# Nanobody mutations against a thioredoxin domain-containing protein

The target was a thioredoxin domain-containing protein from unclassified Candidatus Saccharibacteria.

Target sequence, possibly a single domain: MADHTKGSENNKILLIEYGDYQCPSCSGAYPNVNTLMEEYGDDVTLVFRNFPLTAIHPNARAAAAVAEAAGLQGKFWEMHDKLYVSQNDWSGLDASKRTTVFNSYAQDLGLDMDKFNADVAGKEAGQKINFDMALGKSVDVAATPTFFLNGKKLDDATSSAIVQGDLTAIKAQLDELIKK

Starting nanobody, numbered sequentially along the chain: QVQLVESGGGSVQAGGSLRLSCAASGQTSSIGDMGWFRQAPGKEREGVAALTSSGDFTYYADSVKGRFTVSLDNAKNTVYLQMNSLKPEDTALYYCAAMNFKGIFTLLKSLYDYWGQGTQVTVSA

Structure prediction before any mutation:
Amino acid sequence: MADHTKGSENNKILLIEYGDYQCPSCSGAYPNVNTLMEEYGDDVTLVFRNFPLTAIHPNARAAAAVAEAAGLQGKFWEMHDKLYVSQNDWSGLDASKRTTVFNSYAQDLGLDMDKFNADVAGKEAGQKINFDMALGKSVDVAATPTFFLNGKKLDDATSSAIVQGDLTAIKAQLDELIKK
Amino acid sequence: QVQLVESGGGSVQAGGSLRLSCAASGQTSSIGDMGWFRQAPGKEREGVAALTSSGDFTYYADSVKGRFTVSLDNAKNTVYLQMNSLKPEDTALYYCAAMNFKGIFTLLKSLYDYWGQGTQVTVSA
């Protein structure tokens, strides 16, 4: 169950995000995490892990499977980006309509559609999602987004600020870790 | 201070098996997640397997998945790497490593605080 990462294996700072593609707060955080990685990517490695809140987000697990299936063709981050950028287009759809939309995303990315459709329903995507959820539960993830910085869960104020686009607190913490 | 000592390396023919051990001593209560790394001549050190301190979560590099198994003996503060179906490309110096944090679950080598001196594994064709 390989992690989805951005950044060098030589970086000394690890930022882990447990996320849900249907979560409005995760969609809000998405552009701000991108901004953070543009500025800090030479020092910070980002890991994304699935934590679909299926009790309240009926399309979240299906979206996670779509991203994982794209990952089996080397396009995880491209699909990850598309799902968050286009969240309003699919979040409220029933299963039939959301599947049509997800397939259009995969077609736009140039994926092999027979493989993609098999992999979305396949064991590998489901096992990765279940693995990420179990790991998140083992470290007390209960909501999304939840961020860990070098093993410590970010406090609620810092996490909420990321969602809102105020990166002051997280940058101060990253700058302190970089100077060490 | 924590010390890690690897053992069990050696020479085998392709298709053979070896079991590496990593014994931890010193302030072992501070040890969190652990991992196995390897370095072939002229190459960078690479991650092989990771294990959370509970032993509940394991991860393997694609090159070894299905052939290598990591396990933990809590009573002896010892981590094992069972290597089956060995190939010449598995030839390397194998390192055990540990970090102070639990539940990170990564092969990002820069997060590992403690390293053993390594044990040599040589696989002949």

All structures and changes in binding were computed, not measured.

## 1. Histidine in place of Leu108

Leu108, in the binder's CDR3 loop, packed against target Glu9 and Leu14. For the histidine variant, predicted affinity fell relative to the starting design. No reliable pose emerged, but a polar ring may have been a poor neighbour for Leu14.

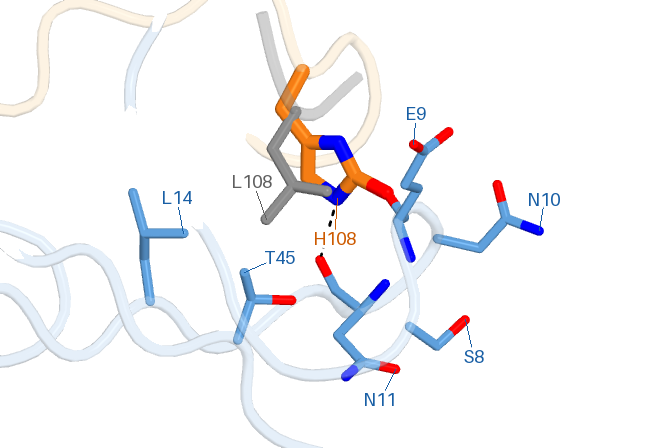
Histidine (orange) in place of Leu108 (gray), with target residues in blue, including Glu9 and Leu14. The close-ups each come from a single predicted structure, whose polar contacts are dashed; only those that persist from model to model count as bonds in the text.

## 2. Serine in place of Leu111

Leu111, also in CDR3, rested on Leu14 in a target strand. The serine mutant looked like a wash in the predictions and was not kept. Its pose was uncertain, leaving the tolerance unexplained.

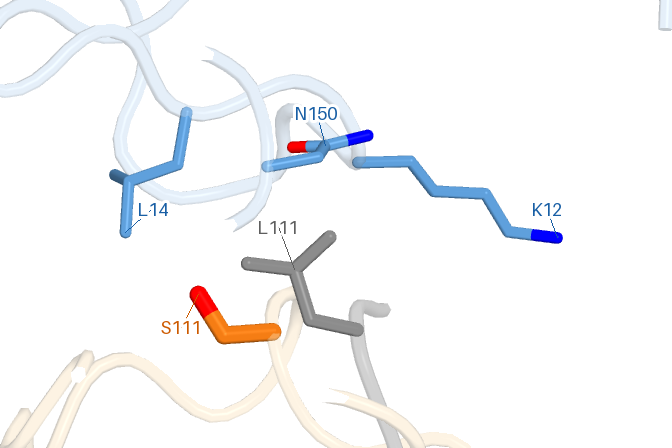
Serine in place of Leu111, with target Lys12, Leu14 and Asn150.

## 3. Glycine in place of Leu111

This mutation removed the side chain that met target Leu14 altogether. Glycine hindered predicted binding. The pose was again uncertain, but since serine was tolerated, added backbone flexibility was a likelier cause than lost hydrophobic packing alone.

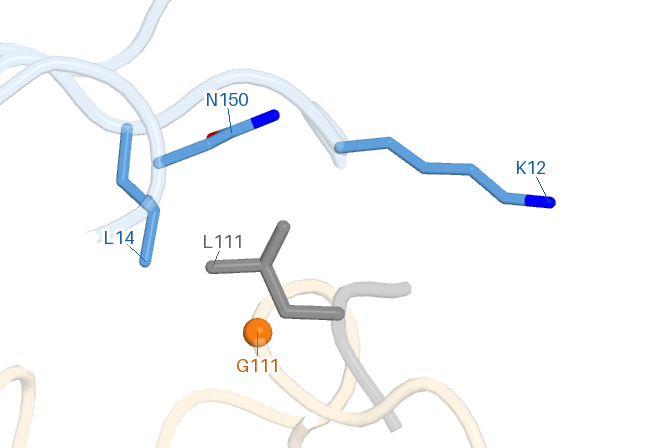
Glycine in place of Leu111, with target Lys12, Leu14 and Asn150.

## 4. Arginine in place of Ser110

In CDR3, Ser110 hydrogen-bonded to the backbone of target Asn11 and lay against Lys12. With arginine, computed affinity dropped below that of the best design so far. The model gave no dependable pose, though a long, positive side chain may have been unwelcome beside Lys12.

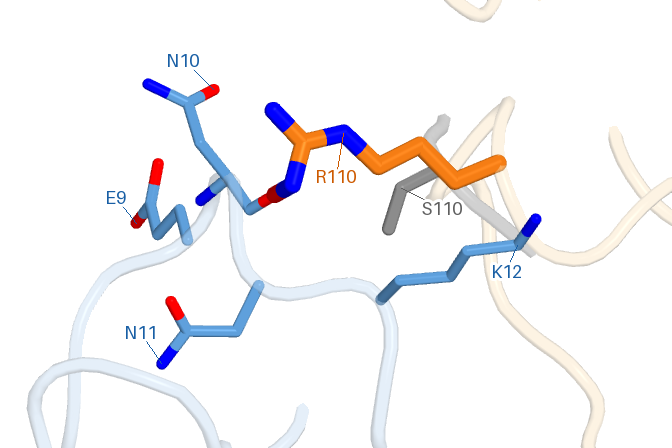
Arginine in place of Ser110, with the target loop from Glu9 to Lys12.

## 5. Tryptophan in place of Ile104

Ile104, in CDR3, made a backbone hydrogen bond to target Arg49 and packed against Gly151. The tryptophan mutant looked like a step backward in the predictions. It could not be placed with confidence, and the indole ring may simply have been too bulky.

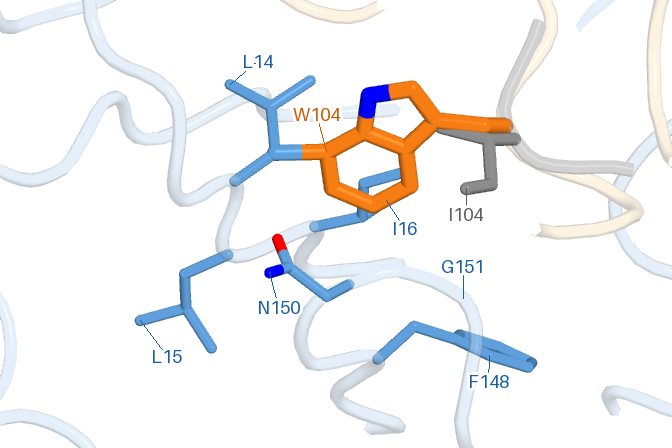
Tryptophan in place of Ile104, with target Leu14, Ile16, Phe148 and Gly151.

## 6. Isoleucine in place of Leu108

This mutation shifted the branch point of the side chain lying on target Glu9 and Leu14. For this binder, isoleucine was predicted to be binding-neutral, and leucine stayed.

Ile108 only grazed target Thr5, Glu9, Leu14, Thr45 and Val47. Elsewhere, binder Phe101 reached target Asn150, among other gains, while binder Phe57 lost target Phe131, among other losses. These shifts may have cancelled out.

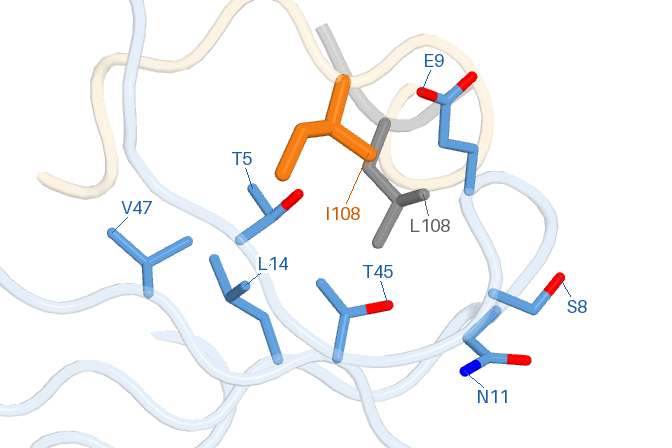
Isoleucine in place of Leu108, with target Glu9, Leu14, Thr45 and Val47.

## 7. Lysine in place of Leu108

Lysine brought a positive charge to where leucine touched target Glu9 and Leu14. For this variant, predicted affinity fell. There was no trustworthy pose to inspect, but the cost of shielding a charge near Leu14 may have outweighed any attraction to Glu9.

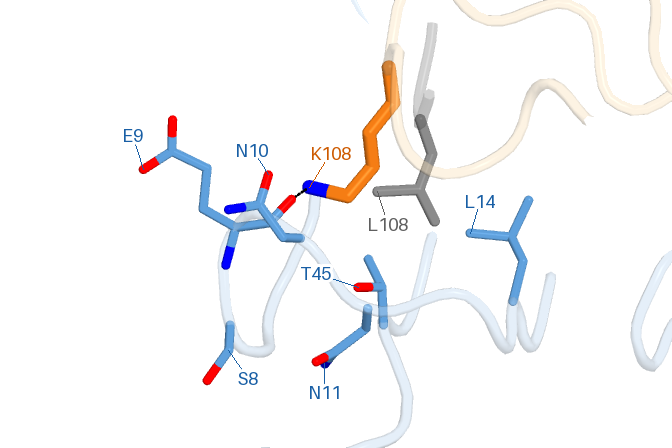
Lysine in place of Leu108, with target Glu9, Asn11 and Leu14.

## 8. Valine in place of Ile104

This mutation trimmed one carbon from the residue that touched target Gly151 and bonded to Arg49. The valine mutant looked like a large improvement in predicted binding and became the best design so far.

Val104 kept the backbone hydrogen bond but no longer touched Gly151. Binder Phe101 gained packing on target Lys152, Leu108 on target Thr45, and Leu111 on target Asn150. Taken with the tryptophan result, this suggested a tight space where a smaller side chain let CDR3 settle more closely.

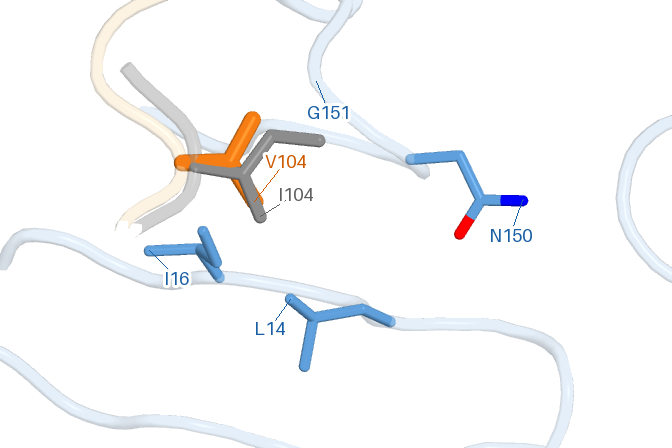
Valine in place of Ile104, with target Leu14, Ile16, Asn150 and Gly151.

## 9. Histidine in place of Leu108, with Val104

In the Val104 design, Leu108 contacted target Glu9, Leu14 and Thr45. Histidine hindered predicted binding in this background too.

His108 hydrogen-bonded to the backbone of target Glu9 and Asn11 and lay against Glu9 and Asn10, away from Leu14 and Thr45. The new bonds apparently did not repay the cost of accommodating a polar ring, which must give up bonds to water.

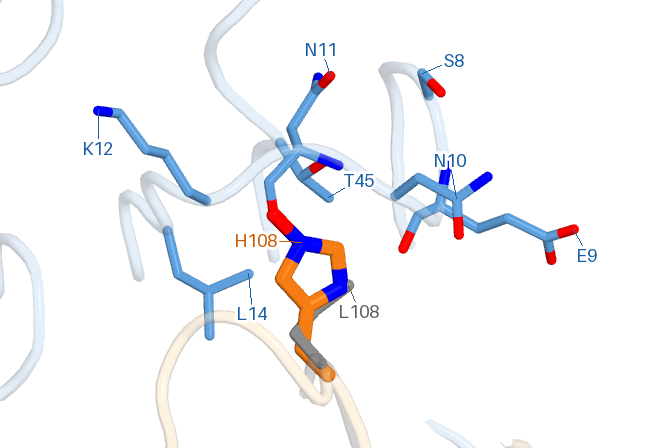
Histidine in place of Leu108, with target Glu9, Asn10, Asn11 and Leu14.

## 10. Leucine in place of Phe101

Phe101, in CDR3, lay against Gly151 and Lys152 in a target loop. With leucine, computed affinity stayed level, and the mutation was not carried forward.

Leu101 touched target Asn150 instead. Binder Ser110 and Leu111 exchanged some partners, and Thr106 lost target Leu14. The aromatic ring therefore seemed dispensable.

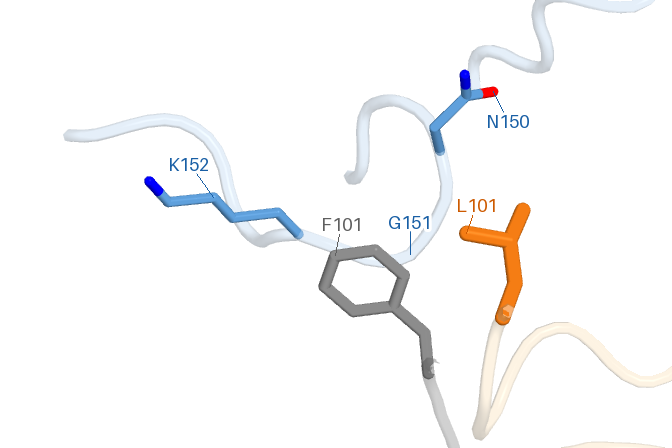
Leucine in place of Phe101, with target Asn150, Gly151 and Lys152.

## 11. Proline in place of Ser110

Ser110 still bonded to the backbone of target Asn11 and touched Lys12. The proline mutant looked like a wash in the predictions, so serine remained.

Pro110 lost the hydrogen bond but packed along target Asn10, Asn11 and Lys12, with small rearrangements at binder Phe101 and Leu111. Packing by a compact, uncharged residue may have made up for the bond.

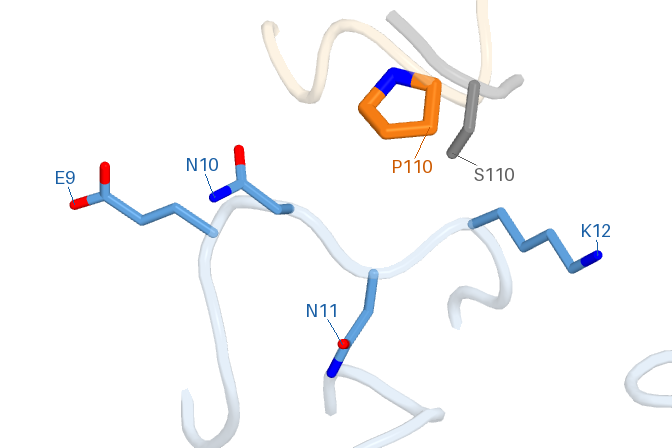
Proline in place of Ser110, with target Asn10, Asn11 and Lys12.

## 12. Phenylalanine in place of Tyr59

Tyr59, in CDR2, rested on the target's N-terminal Met1 and Ala2. Removing its hydroxyl was predicted to be binding-neutral, and tyrosine was retained.

Phe59 kept the same partners, although binder Leu108 lost target Thr45. The ring, rather than the hydroxyl, probably supplied what mattered here.

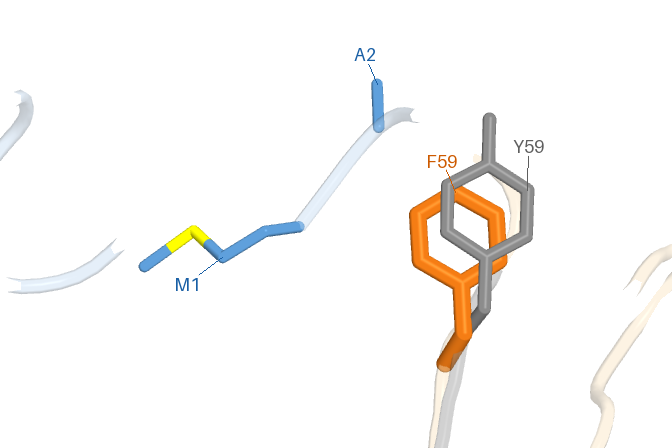
Phenylalanine in place of Tyr59, with target Met1 and Ala2.

## 13. Glycine in place of Leu108

This mutation deleted the side chain touching target Glu9, Leu14 and Thr45. Predicted affinity stayed level with the best design so far, which kept its leucine.

Gly108 made no lasting contact, and binder Thr106 lost target Leu14. A backbone hydrogen bond to target Arg49 passed from binder Phe105 to Gly103. Leucine's packing thus seemed expendable, implying that histidine and lysine had imposed penalties of their own.

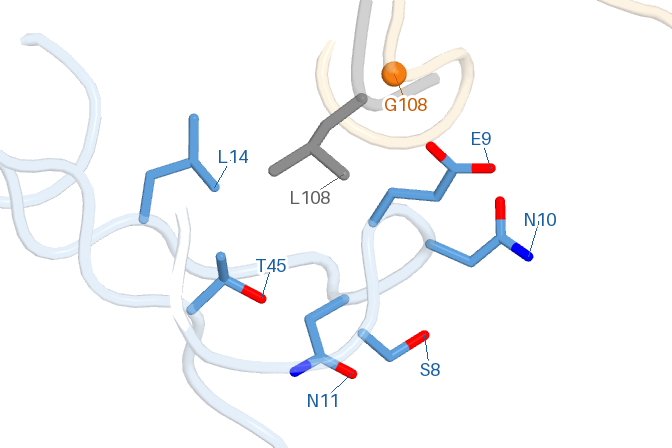
Glycine in place of Leu108, with target Glu9, Leu14 and Thr45.

## 14. Leucine in place of Phe105

Phe105, in CDR3, made a backbone hydrogen bond to target Arg49 and packed against Phe131 and Leu135 on a target helix. The leucine mutant looked like a large improvement in computed binding. Carrying both Val104 and Leu105, it became the best design so far.

Leu105 kept the same bond and partners, so the contacts did not explain the gain. A smaller, more flexible hydrophobic side chain may have fitted the helix with less strain.

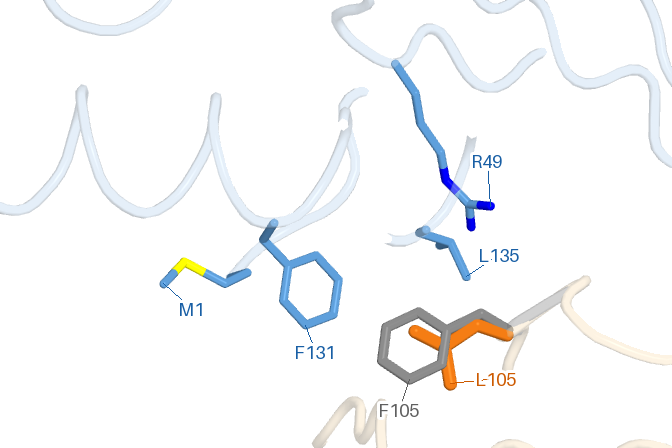
Leucine in place of Phe105, with target Arg49, Phe131 and Leu135.

## 15. Tryptophan in place of Phe57

Phe57, in CDR2, covered Phe131, Ala134, Leu135 and Ser138 on the same target helix. For this binder, tryptophan greatly hindered predicted binding.

Trp57 touched the same residues, so no lost contact accounted for the drop. The larger ring possibly sat awkwardly against the helix.

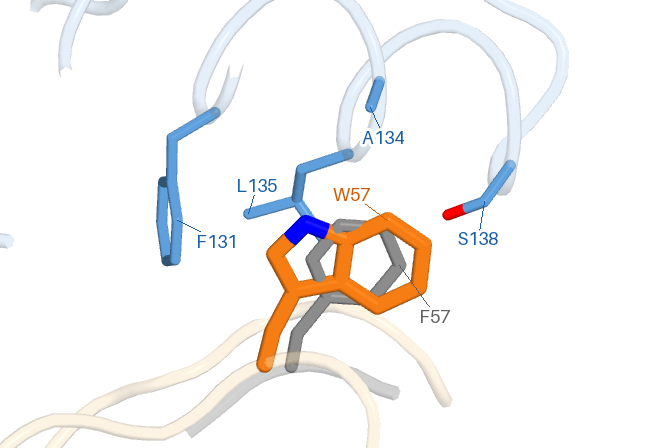
Tryptophan in place of Phe57, with target Phe131, Ala134, Leu135 and Ser138.

## 16. Lysine in place of Gly103

Gly103, in CDR3, only brushed target Tyr18, Arg49, Leu135 and Val139. For the lysine variant, predicted affinity fell sharply.

Lys103 hydrogen-bonded to target Ser138 and packed on Val139, while binder Tyr59 gained bonds to target Asp3 and Lys128. However, binder Phe101 lost target Gly151 and Lys152, and Leu111 lost target Leu14. Making room for the long side chain probably displaced CDR3.

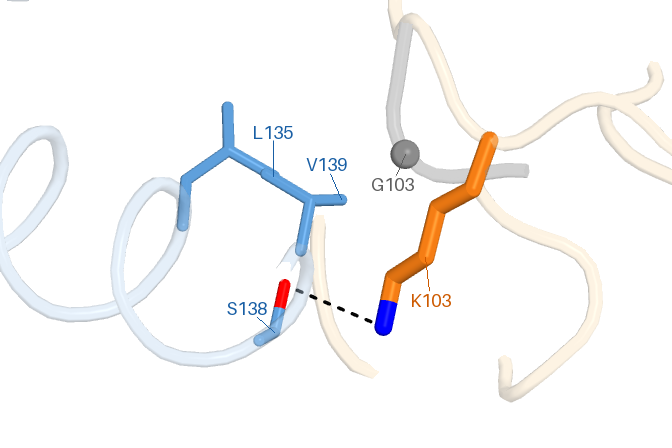
Lysine in place of Gly103, with target Leu135, Ser138 and Val139.

## 17. Serine in place of Phe57

This mutation removed the ring spanning target Phe131, Ala134, Leu135 and Ser138. The serine mutant looked like a step backward in the predictions.

Ser57 reached only Phe131. With serine apparently too small and tryptophan too large, phenylalanine seemed well matched to this mostly hydrophobic surface.

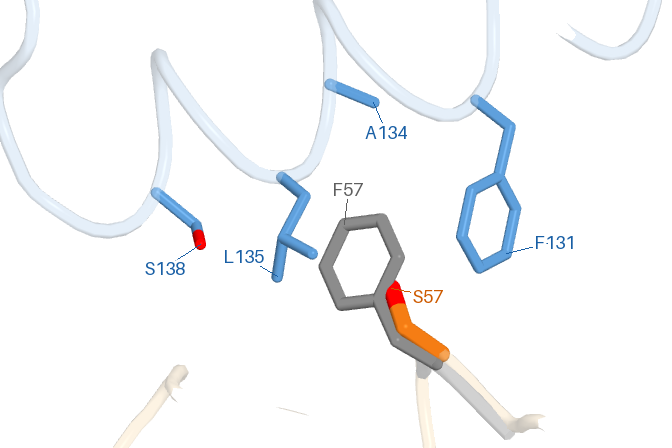
Serine in place of Phe57, with target Phe131, Ala134, Leu135 and Ser138.

## What the predictions favored

The best design overall had valine in place of Ile104 and leucine in place of Phe105. It was predicted to bind far better than the starting nanobody, with a confidently modelled interface.

Final sequence: QVQLVESGGGSVQAGGSLRLSCAASGQTSSIGDMGWFRQAPGKEREGVAALTSSGDFTYYADSVKGRFTVSLDNAKNTVYLQMNSLKPEDTALYYCAAMNFKGVLTLLKSLYDYWGQGTQVTVSA

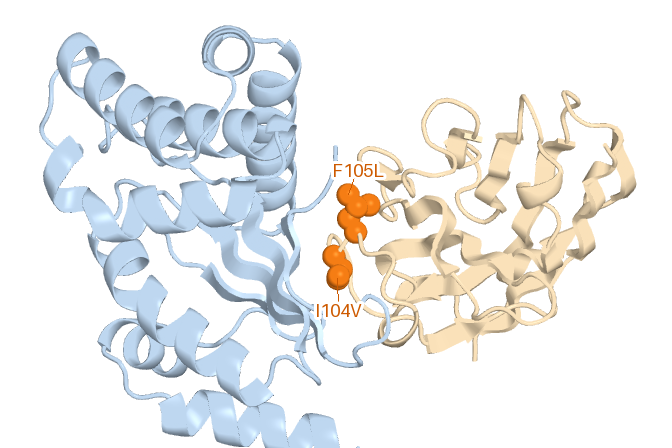
The final complex, with the target in pale blue, the binder in pale orange and the mutated side chains as orange spheres.

The predictions favored modestly sized hydrophobic residues at binder positions 104 and 105, both making backbone hydrogen bonds to target Arg49. Leu105 and Phe57 shared the target helix around Phe131 and Leu135, where phenylalanine was the best residue tried at position 57.

The surrounding contacts were more forgiving. Binder position 59 accepted either tyrosine or phenylalanine against the target's N-terminus, and position 101 accepted phenylalanine or leucine near target Asn150 to Lys152. Near target Glu9 to Leu14, the predictions allowed aliphatic residues or glycine at binder position 108, serine or proline at 110, and leucine or serine at 111.

They disfavored tryptophan at binder positions 57 and 104, serine at 57, glycine at 111, histidine at 108, and long, positive side chains at 103, 108 and 110. Overall, the modelled target rewarded a close hydrophobic fit more than extra bulk or added hydrogen bonds.